Researcher: The target is a DUF4286 family protein from Yinghuangia sp. ASG 101: MAKGIFLVENSPCSPEREAEFNQWYDEVHLPEMCAVEGVVSARRFAGAAGEMTYVTVYELEADDLDGVRAAISAAAVNGDIHMSDSIRKDPPSRFRILRTIGEYAPDQA

The starting binder is a nanobody, numbered sequentially along its chain: QVQLAESGGGLVQAGGSLRLSCAASGRLDGFPYLGWFRQAPGKERDFVAGIGLKGERQYYADSVKGRFTITRDNYKNTLYLQMDSLKPEDTAVYYCKGAYKQRPKRKTRIVWGQGTLVTVSS

Predicted starting complex, target first:
Amino acid sequence: MAKGIFLVENSPCSPEREAEFNQWYDEVHLPEMCAVEGVVSARRFAGAAGEMTYVTVYELEADDLDGVRAAISAAAVNGDIHMSDSIRKDPPSRFRILRTIGEYAPDQA
Amino acid sequence: QVQLAESGGGLVQAGGSLRLSCAASGRLDGFPYLGWFRQAPGKERDFVAGIGLKGERQYYADSVKGRFTITRDNYKNTLYLQMDSLKPEDTAVYYCKGAYKQRPKRKTRIVWGQGTLVTVSS
């Protein structure tokens, strides 16, 4: 079983719709993405104040990470994943699939 | 698993109103998000309205803002869409959709209803 991330960078389409974009992302988009087989969890990150650039990191666990990417694409086509019109289209969202090649967790207890 | 079932569709004159219902076979509060989508003949399925867990956030497509109202009653396990000032372009099959967290791993699953037809005559 391979582990990795699906990393997505995007922005709201305008400052007026930033609150809508973030609420939609948290309440709608993350649950829908995590319904795809192999997508385990998600965390969202905001850029510096005023930048309106956001990064979402989806943790992936699957035998085939390219297969997870294909499943995400299929879910968008079939309507299981709704894409809000509050997302900026130009420039489009940027994304990458990255494989985990190391990790470290200190023993805190 | 949890199923969604729509009702309340039918034929109505332009300017009229309909109320759609979506009944869940399990607890509705297990759906962090519920929404209505519609599919007109020959078109892709389009977003209509969505609502968060406690009903505190509602989302509407621009084409229905001010005319449609989404609500959820977690006690009755039912999602509603009140459709007022209906227009012929609102004619479509309307679908209820939700994301549901299923135990024990809290896996999220997308659930769709079967659809209910709304026809608005001019």

Where does it sit?

Modeller: On an acidic patch of the target, spanning helical residues from Gln23 to Ala35 and a loop carrying Asp80 and His82. All structures and binding effects here are computed by prediction, not measured. Each step changes the template, the best binder so far.

Researcher: Does Tyr59→Ser, in CDR2, gain binding?

Modeller: No, it is predicted to lose binding. The tyrosine rests against target Trp24 and hydrogen-bonds to Glu27 and the Gln23 backbone. Serine is probably too short to do the same, and the variant has no reliable placement.

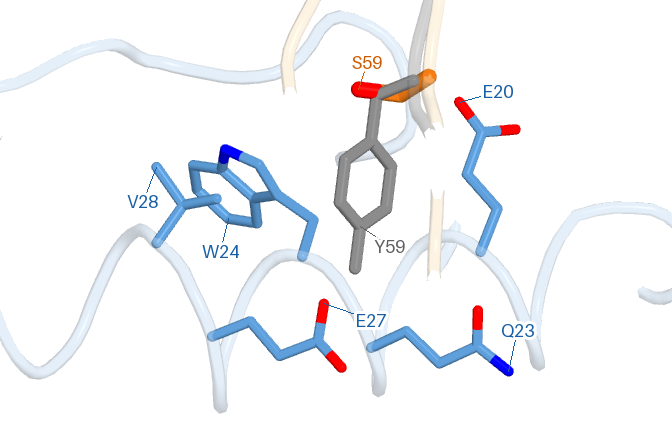
Tyr59→Ser overlaid on the template pose near target Gln23, Trp24 and Glu27, with the old side chain gray, the new orange and target residues blue. In every panel, a dashed line is a polar contact in that particular model; the discussion ignores those that don't recur across predictions.

Researcher: Does binding get worse or better with Tyr33→Arg + Tyr59→His?

Modeller: Far worse, by prediction. Tyr33, in CDR1, covers target Val28, a nonpolar partner that may suit arginine poorly, while histidine shortens the reach of position 59. With no dependable pose, these explanations stay tentative.

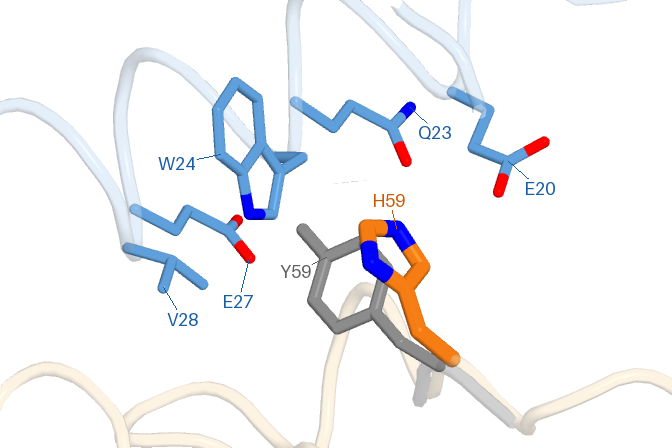
Tyr59→His overlaid on the template pose near target Gln23, Trp24 and Glu27.

Researcher: What is the expected effect of Tyr33→Thr + Arg57→Lys + Thr108→Ile + Arg109→Gly?

Modeller: It is expected to diminish binding sharply. Besides Tyr33, this alters Arg57 in CDR2, which hydrogen-bonds to target Gln23, and Thr108 in CDR3, which lies against target Pro31 and Ala35. Arg109 only grazes Ala35. The variant's placement is uncertain, and no single change can be blamed.

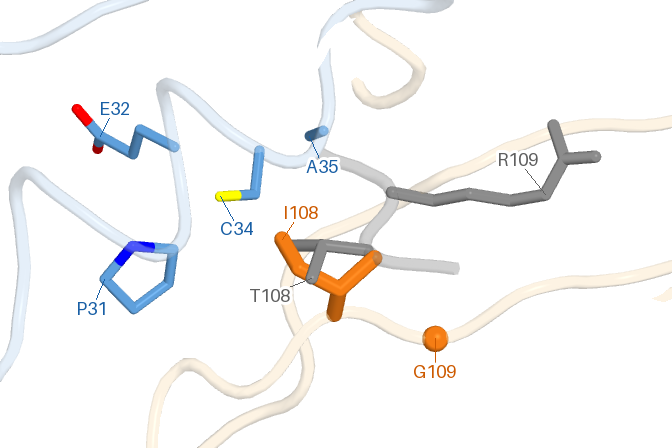
Thr108→Ile + Arg109→Gly near target Pro31 and Ala35.

Researcher: Is Tyr33→Arg + Lys97→Ser bad news for binding?

Modeller: Yes, predicted binding suffers badly. Lys97, in CDR3, forms a salt bridge with target Glu32 and hydrogen-bonds to the Gly79 and Asp80 backbone. Serine lacks that charge and length, though losing Tyr33 may also contribute. No convincing pose emerges.

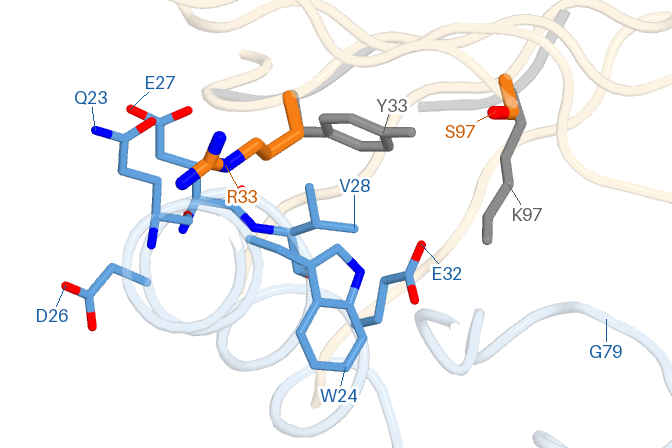
Tyr33→Arg + Lys97→Ser overlaid on the template pose near target Val28, Glu32 and Gly79.

Researcher: Should Tyr59→Phe + Lys107→Leu count as a gain of binding?

Modeller: No, the prediction is a large loss. Phenylalanine keeps the ring but drops the hydrogen-bonding hydroxyl. Lys107, in CDR3, only brushes target Val39, but leucine removes a positive charge near an acidic surface. The pose is too uncertain to separate these effects.

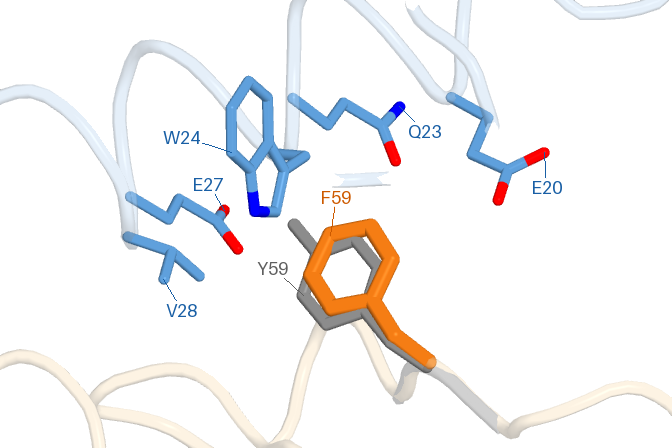
Tyr59→Phe overlaid on the template pose near target Gln23, Trp24 and Glu27.

Researcher: Worse or better with Tyr33→Phe + Tyr59→Gln?

Modeller: Much worse, the prediction says, with no trustworthy pose. Phenylalanine could still cover target Val28, but glutamine offers Trp24 no ring. Position 59 may need both ring and hydroxyl here, although only serine has been tried alone.

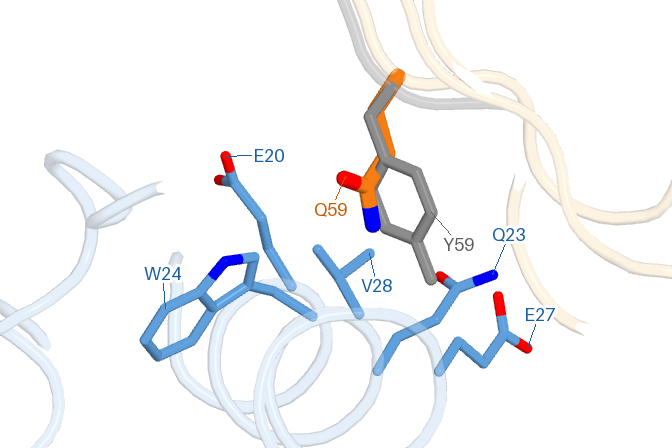
Tyr59→Gln near target Gln23, Trp24 and Glu27.

Researcher: In short, what should Lys107→Asn + Ile110→Val do?

Modeller: It is expected to weaken binding greatly. Ile110, in CDR3, nestles against target Glu32, Ala35 and Asp80, and valine may fill that space less well. Position 107 again loses its charge. The binder finds no clear placement.

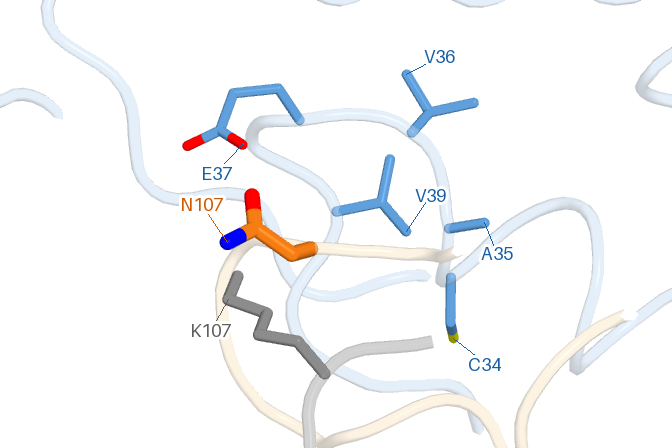
Lys107→Asn overlaid on the template pose near target Cys34, Val36 and Val39.

Researcher: Does Gly52→Thr + Gly55→Ser spell trouble?

Modeller: No, predicted binding rises, and this becomes the template. Of these CDR2 glycines, Gly52 hardly reaches target Glu27 and Gly55 has no lasting contact. Both replacements hydrogen-bond to Glu27, and Thr52 also leans against it. Small hydroxyl side chains plausibly suit this carboxylate, though the credit belongs to the pair.

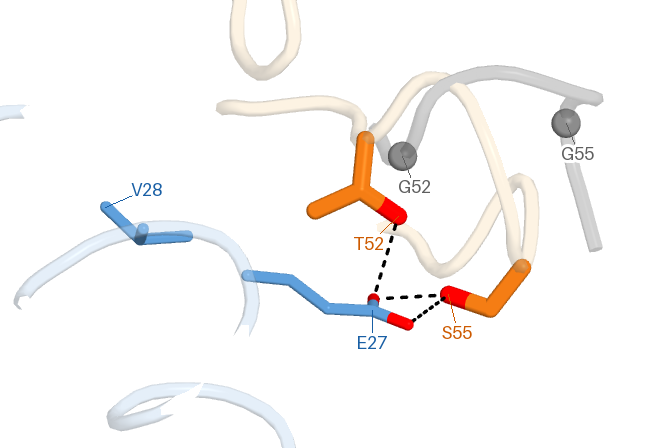
Gly52→Thr + Gly55→Ser near target Glu27 and Val28.

Researcher: Is Thr108→Asn a gain-of-binding variant?

Modeller: Yes, it is predicted to gain, and it is carried forward. Threonine simply rests on target Pro31 and Ala35. Asparagine keeps the Ala35 contact and hydrogen-bonds to the Pro31 backbone, while binder Ala99 settles against target Pro31 and Glu32. The amide probably helps by reaching a backbone carbonyl.

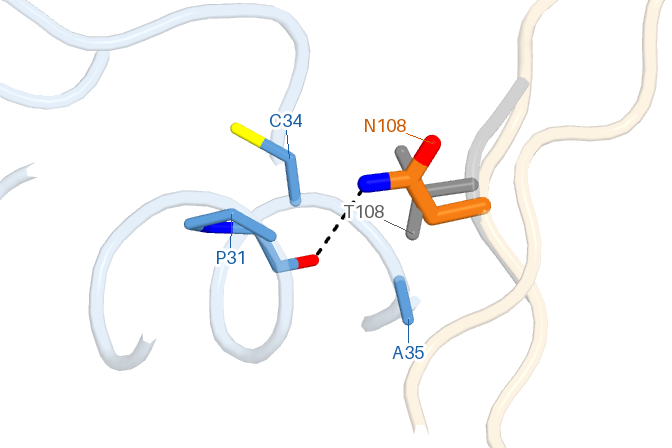
Thr108→Asn near target Pro31, Cys34 and Ala35.

Researcher: Which way does binding go with Ser55→Asn + Arg57→Thr + Lys107→Tyr + Ile110→Arg?

Modeller: It is predicted to get far worse. Asn55 and Thr57 retain hydrogen bonds to target Glu27 and Gln23, respectively. In this template, however, Lys107 hydrogen-bonds to the target backbone at Cys34, Val36 and Val39, and tyrosine trades that for contact with Val40. Arg110 gains a bond to the Asp80 backbone but leaves Glu32. Losing the lysine's grip where the helix ends is a plausible, unisolated cause.

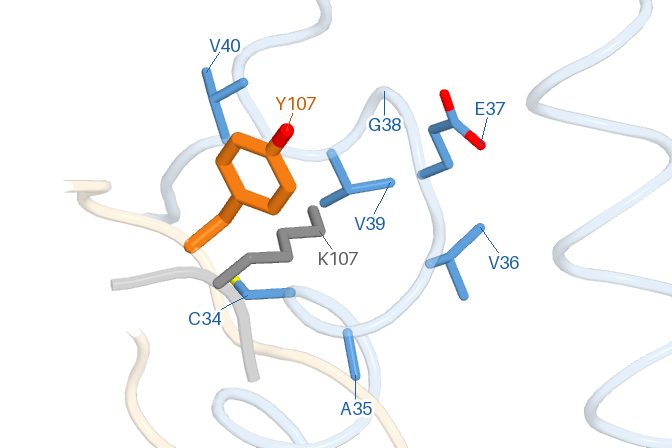
Lys107→Tyr near target Cys34, Val36, Val39 and Val40.

Researcher: What effect is expected from Lys105→Arg?

Modeller: Essentially none on predicted binding, so the template stays. This CDR3 position keeps its charge, and neither side chain touches the target consistently.

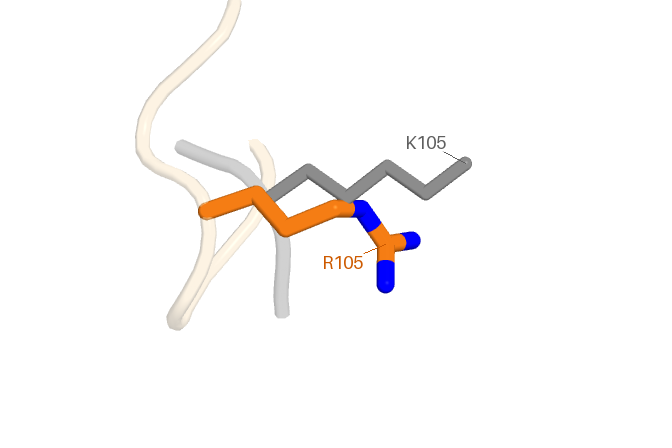
Lys105→Arg, with no target residue close enough to draw.

Researcher: Is Tyr33→Pro bad news?

Modeller: Yes, modelled binding suffers. Proline gives up the contact with target Val28, and binder Ala99 and Arg57 lose packing too. Its ring folds back onto the backbone, so it probably cannot reach the helix and may distort CDR1.

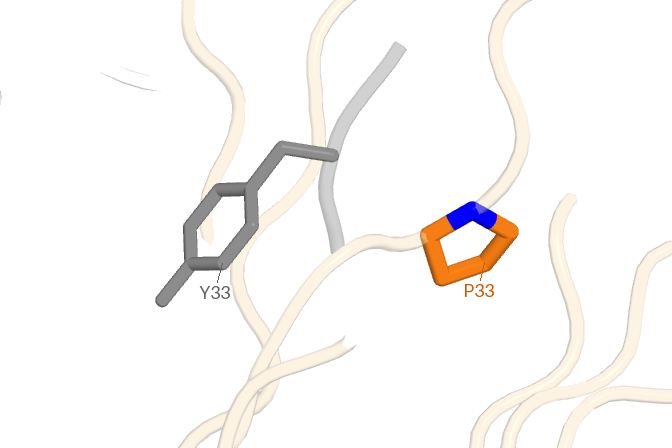
Pro33 and the former Tyr33 (Tyr33→Pro), with the old binder overlaid on the new pose and no target residue close enough to draw.

Researcher: Does Pro32→Phe + Pro104→Ser gain binding?

Modeller: Yes, by prediction, and it becomes the template. In CDR1, Pro32 touches target Pro31, while the larger phenylalanine also reaches target Glu32. Binder Tyr33 gains packing and a hydrogen bond at target His82, which binder Phe37 leaves. Broader coverage may explain the gain, but position 104, though out of contact before and after, could matter through CDR3 flexibility.

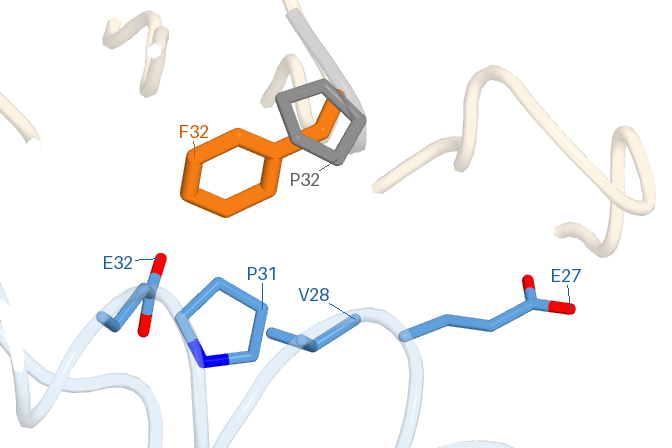
Pro32→Phe near target Pro31 and Glu32.

Researcher: Better or worse with Phe32→Ala + Thr52→Arg?

Modeller: Far worse, in the prediction. Alanine keeps target Pro31 but loses Glu32. Arg52 forms a salt bridge with target Glu27 and bonds to the Asp26 backbone, yet binder Tyr33 lets go of His82 and Ser55 loses a hydrogen bond to Gln23. New charge pairing apparently fails to offset the disturbed fit.

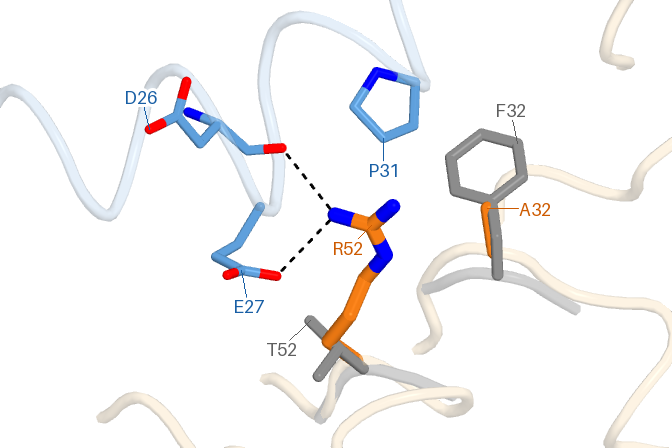
Phe32→Ala + Thr52→Arg near target Asp26, Glu27 and Pro31, with the old binder overlaid on the new pose.

Researcher: Briefly, what do you expect from Phe32→Tyr + Arg57→Ser?

Modeller: A steep fall in predicted binding. Tyr32 adds a hydrogen bond to the target Pro31 backbone but leaves Glu32. Ser57 still bonds to target Gln23, without arginine's packing there and on Glu20, and binder Tyr33 no longer packs against His82. These modest shifts do not explain so large a drop.

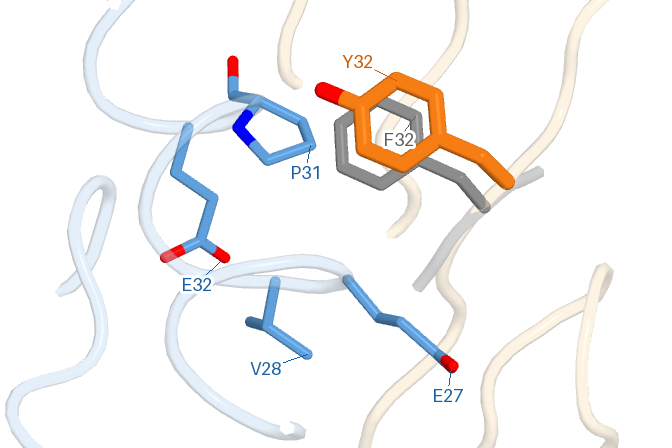
Phe32→Tyr near target Pro31 and Glu32.

Researcher: Does Ala99→Val + Lys105→Arg hurt?

Modeller: No, predicted binding is about level, and the template stays. Alanine by now only skims target Glu32, whereas valine presses against it and Pro31. However, binder Phe32 loses Glu32 and Tyr33 loses His82, so gains and losses may cancel. Position 105 still makes no lasting contact.

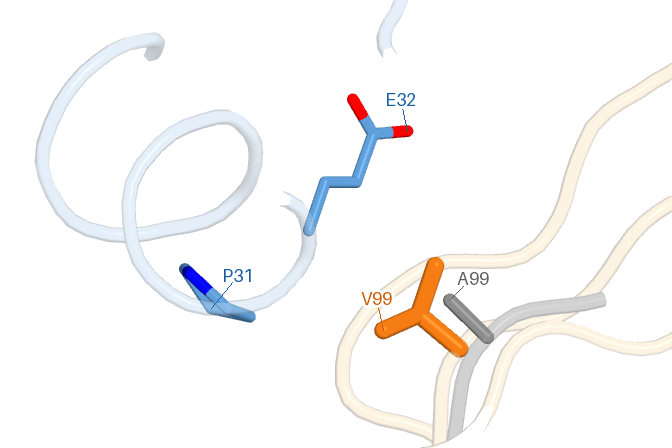
Ala99→Val near target Pro31 and Glu32.

Researcher: Would Tyr33→Asn + Arg57→Ser + Lys101→Tyr + Lys105→Arg count as a gain?

Modeller: Yes, a predicted gain, and it is kept. Asn33 gives up target His82, holds Val28 and hydrogen-bonds to the Glu27 backbone, so an aromatic ring seems dispensable there. Ser57 keeps the Gln23 bond with less packing, and Arg105 now forms a salt bridge with target Glu37. Position 101 in CDR3 stays out of steady contact, while binder Tyr59 shifts from target Trp24 to Val28. Since Ser57 and Arg105 also appear in unimproved variants, context probably matters, and no change earns sole credit.

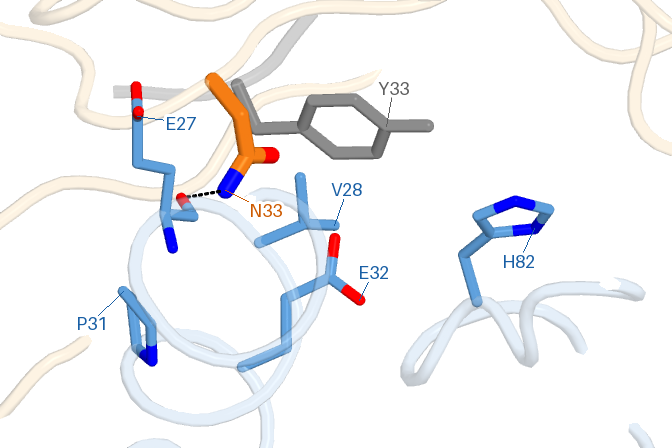
Tyr33→Asn near target Glu27, Val28 and His82.

Researcher: Which design is best overall?

Modeller: This last one, predicted to bind far better than the start, with a confidently modelled interface: QVQLAESGGGLVQAGGSLRLSCAASGRLDGFFNLGWFRQAPGKERDFVAGITLKSESQYYADSVKGRFTITRDNYKNTLYLQMDSLKPEDTAVYYCKGAYYQRSRRKNRIVWGQGTLVTVSS

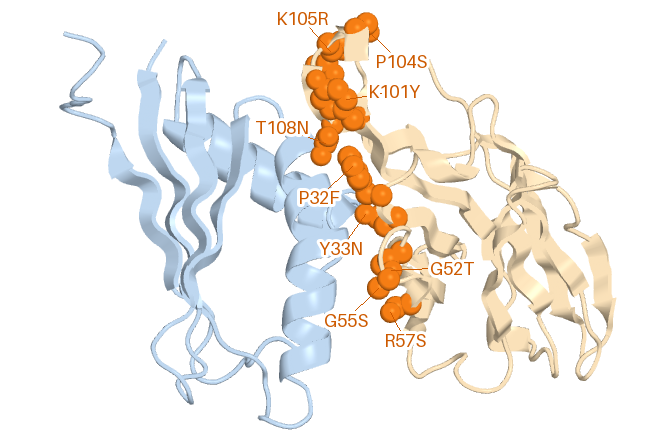
The final complex, target pale blue and binder pale orange, with side chains that differ from the start as orange spheres.

Researcher: What does this target want from a binder?

Modeller: The predictions favor small hydrogen-bonding side chains along the helix: binder Asn33, Thr52, Ser55 and Ser57 around target Gln23 and Glu27, and Asn108 at the Pro31 backbone. They favor well-placed positive charge, with binder Lys97 at target Glu32, Lys107 at the backbone around Val36 and, less certainly, Arg105 at Glu37.

Packing comes from binder Phe32 on target Pro31, Tyr59 on Val28 and Ile110 on Glu32, Ala35 and Asp80. The framework adds Phe47 on target His82 and Trp112 on Gly79 and Asp80, though neither is varied.

The predictions argue against serine at binder position 59 and proline at 33. From combined changes only, they also discourage other replacements of Tyr59, replacing Lys97, Lys107, Ile110 or Phe32, and putting arginine at 33, 52 or 110 merely because the site is acidic.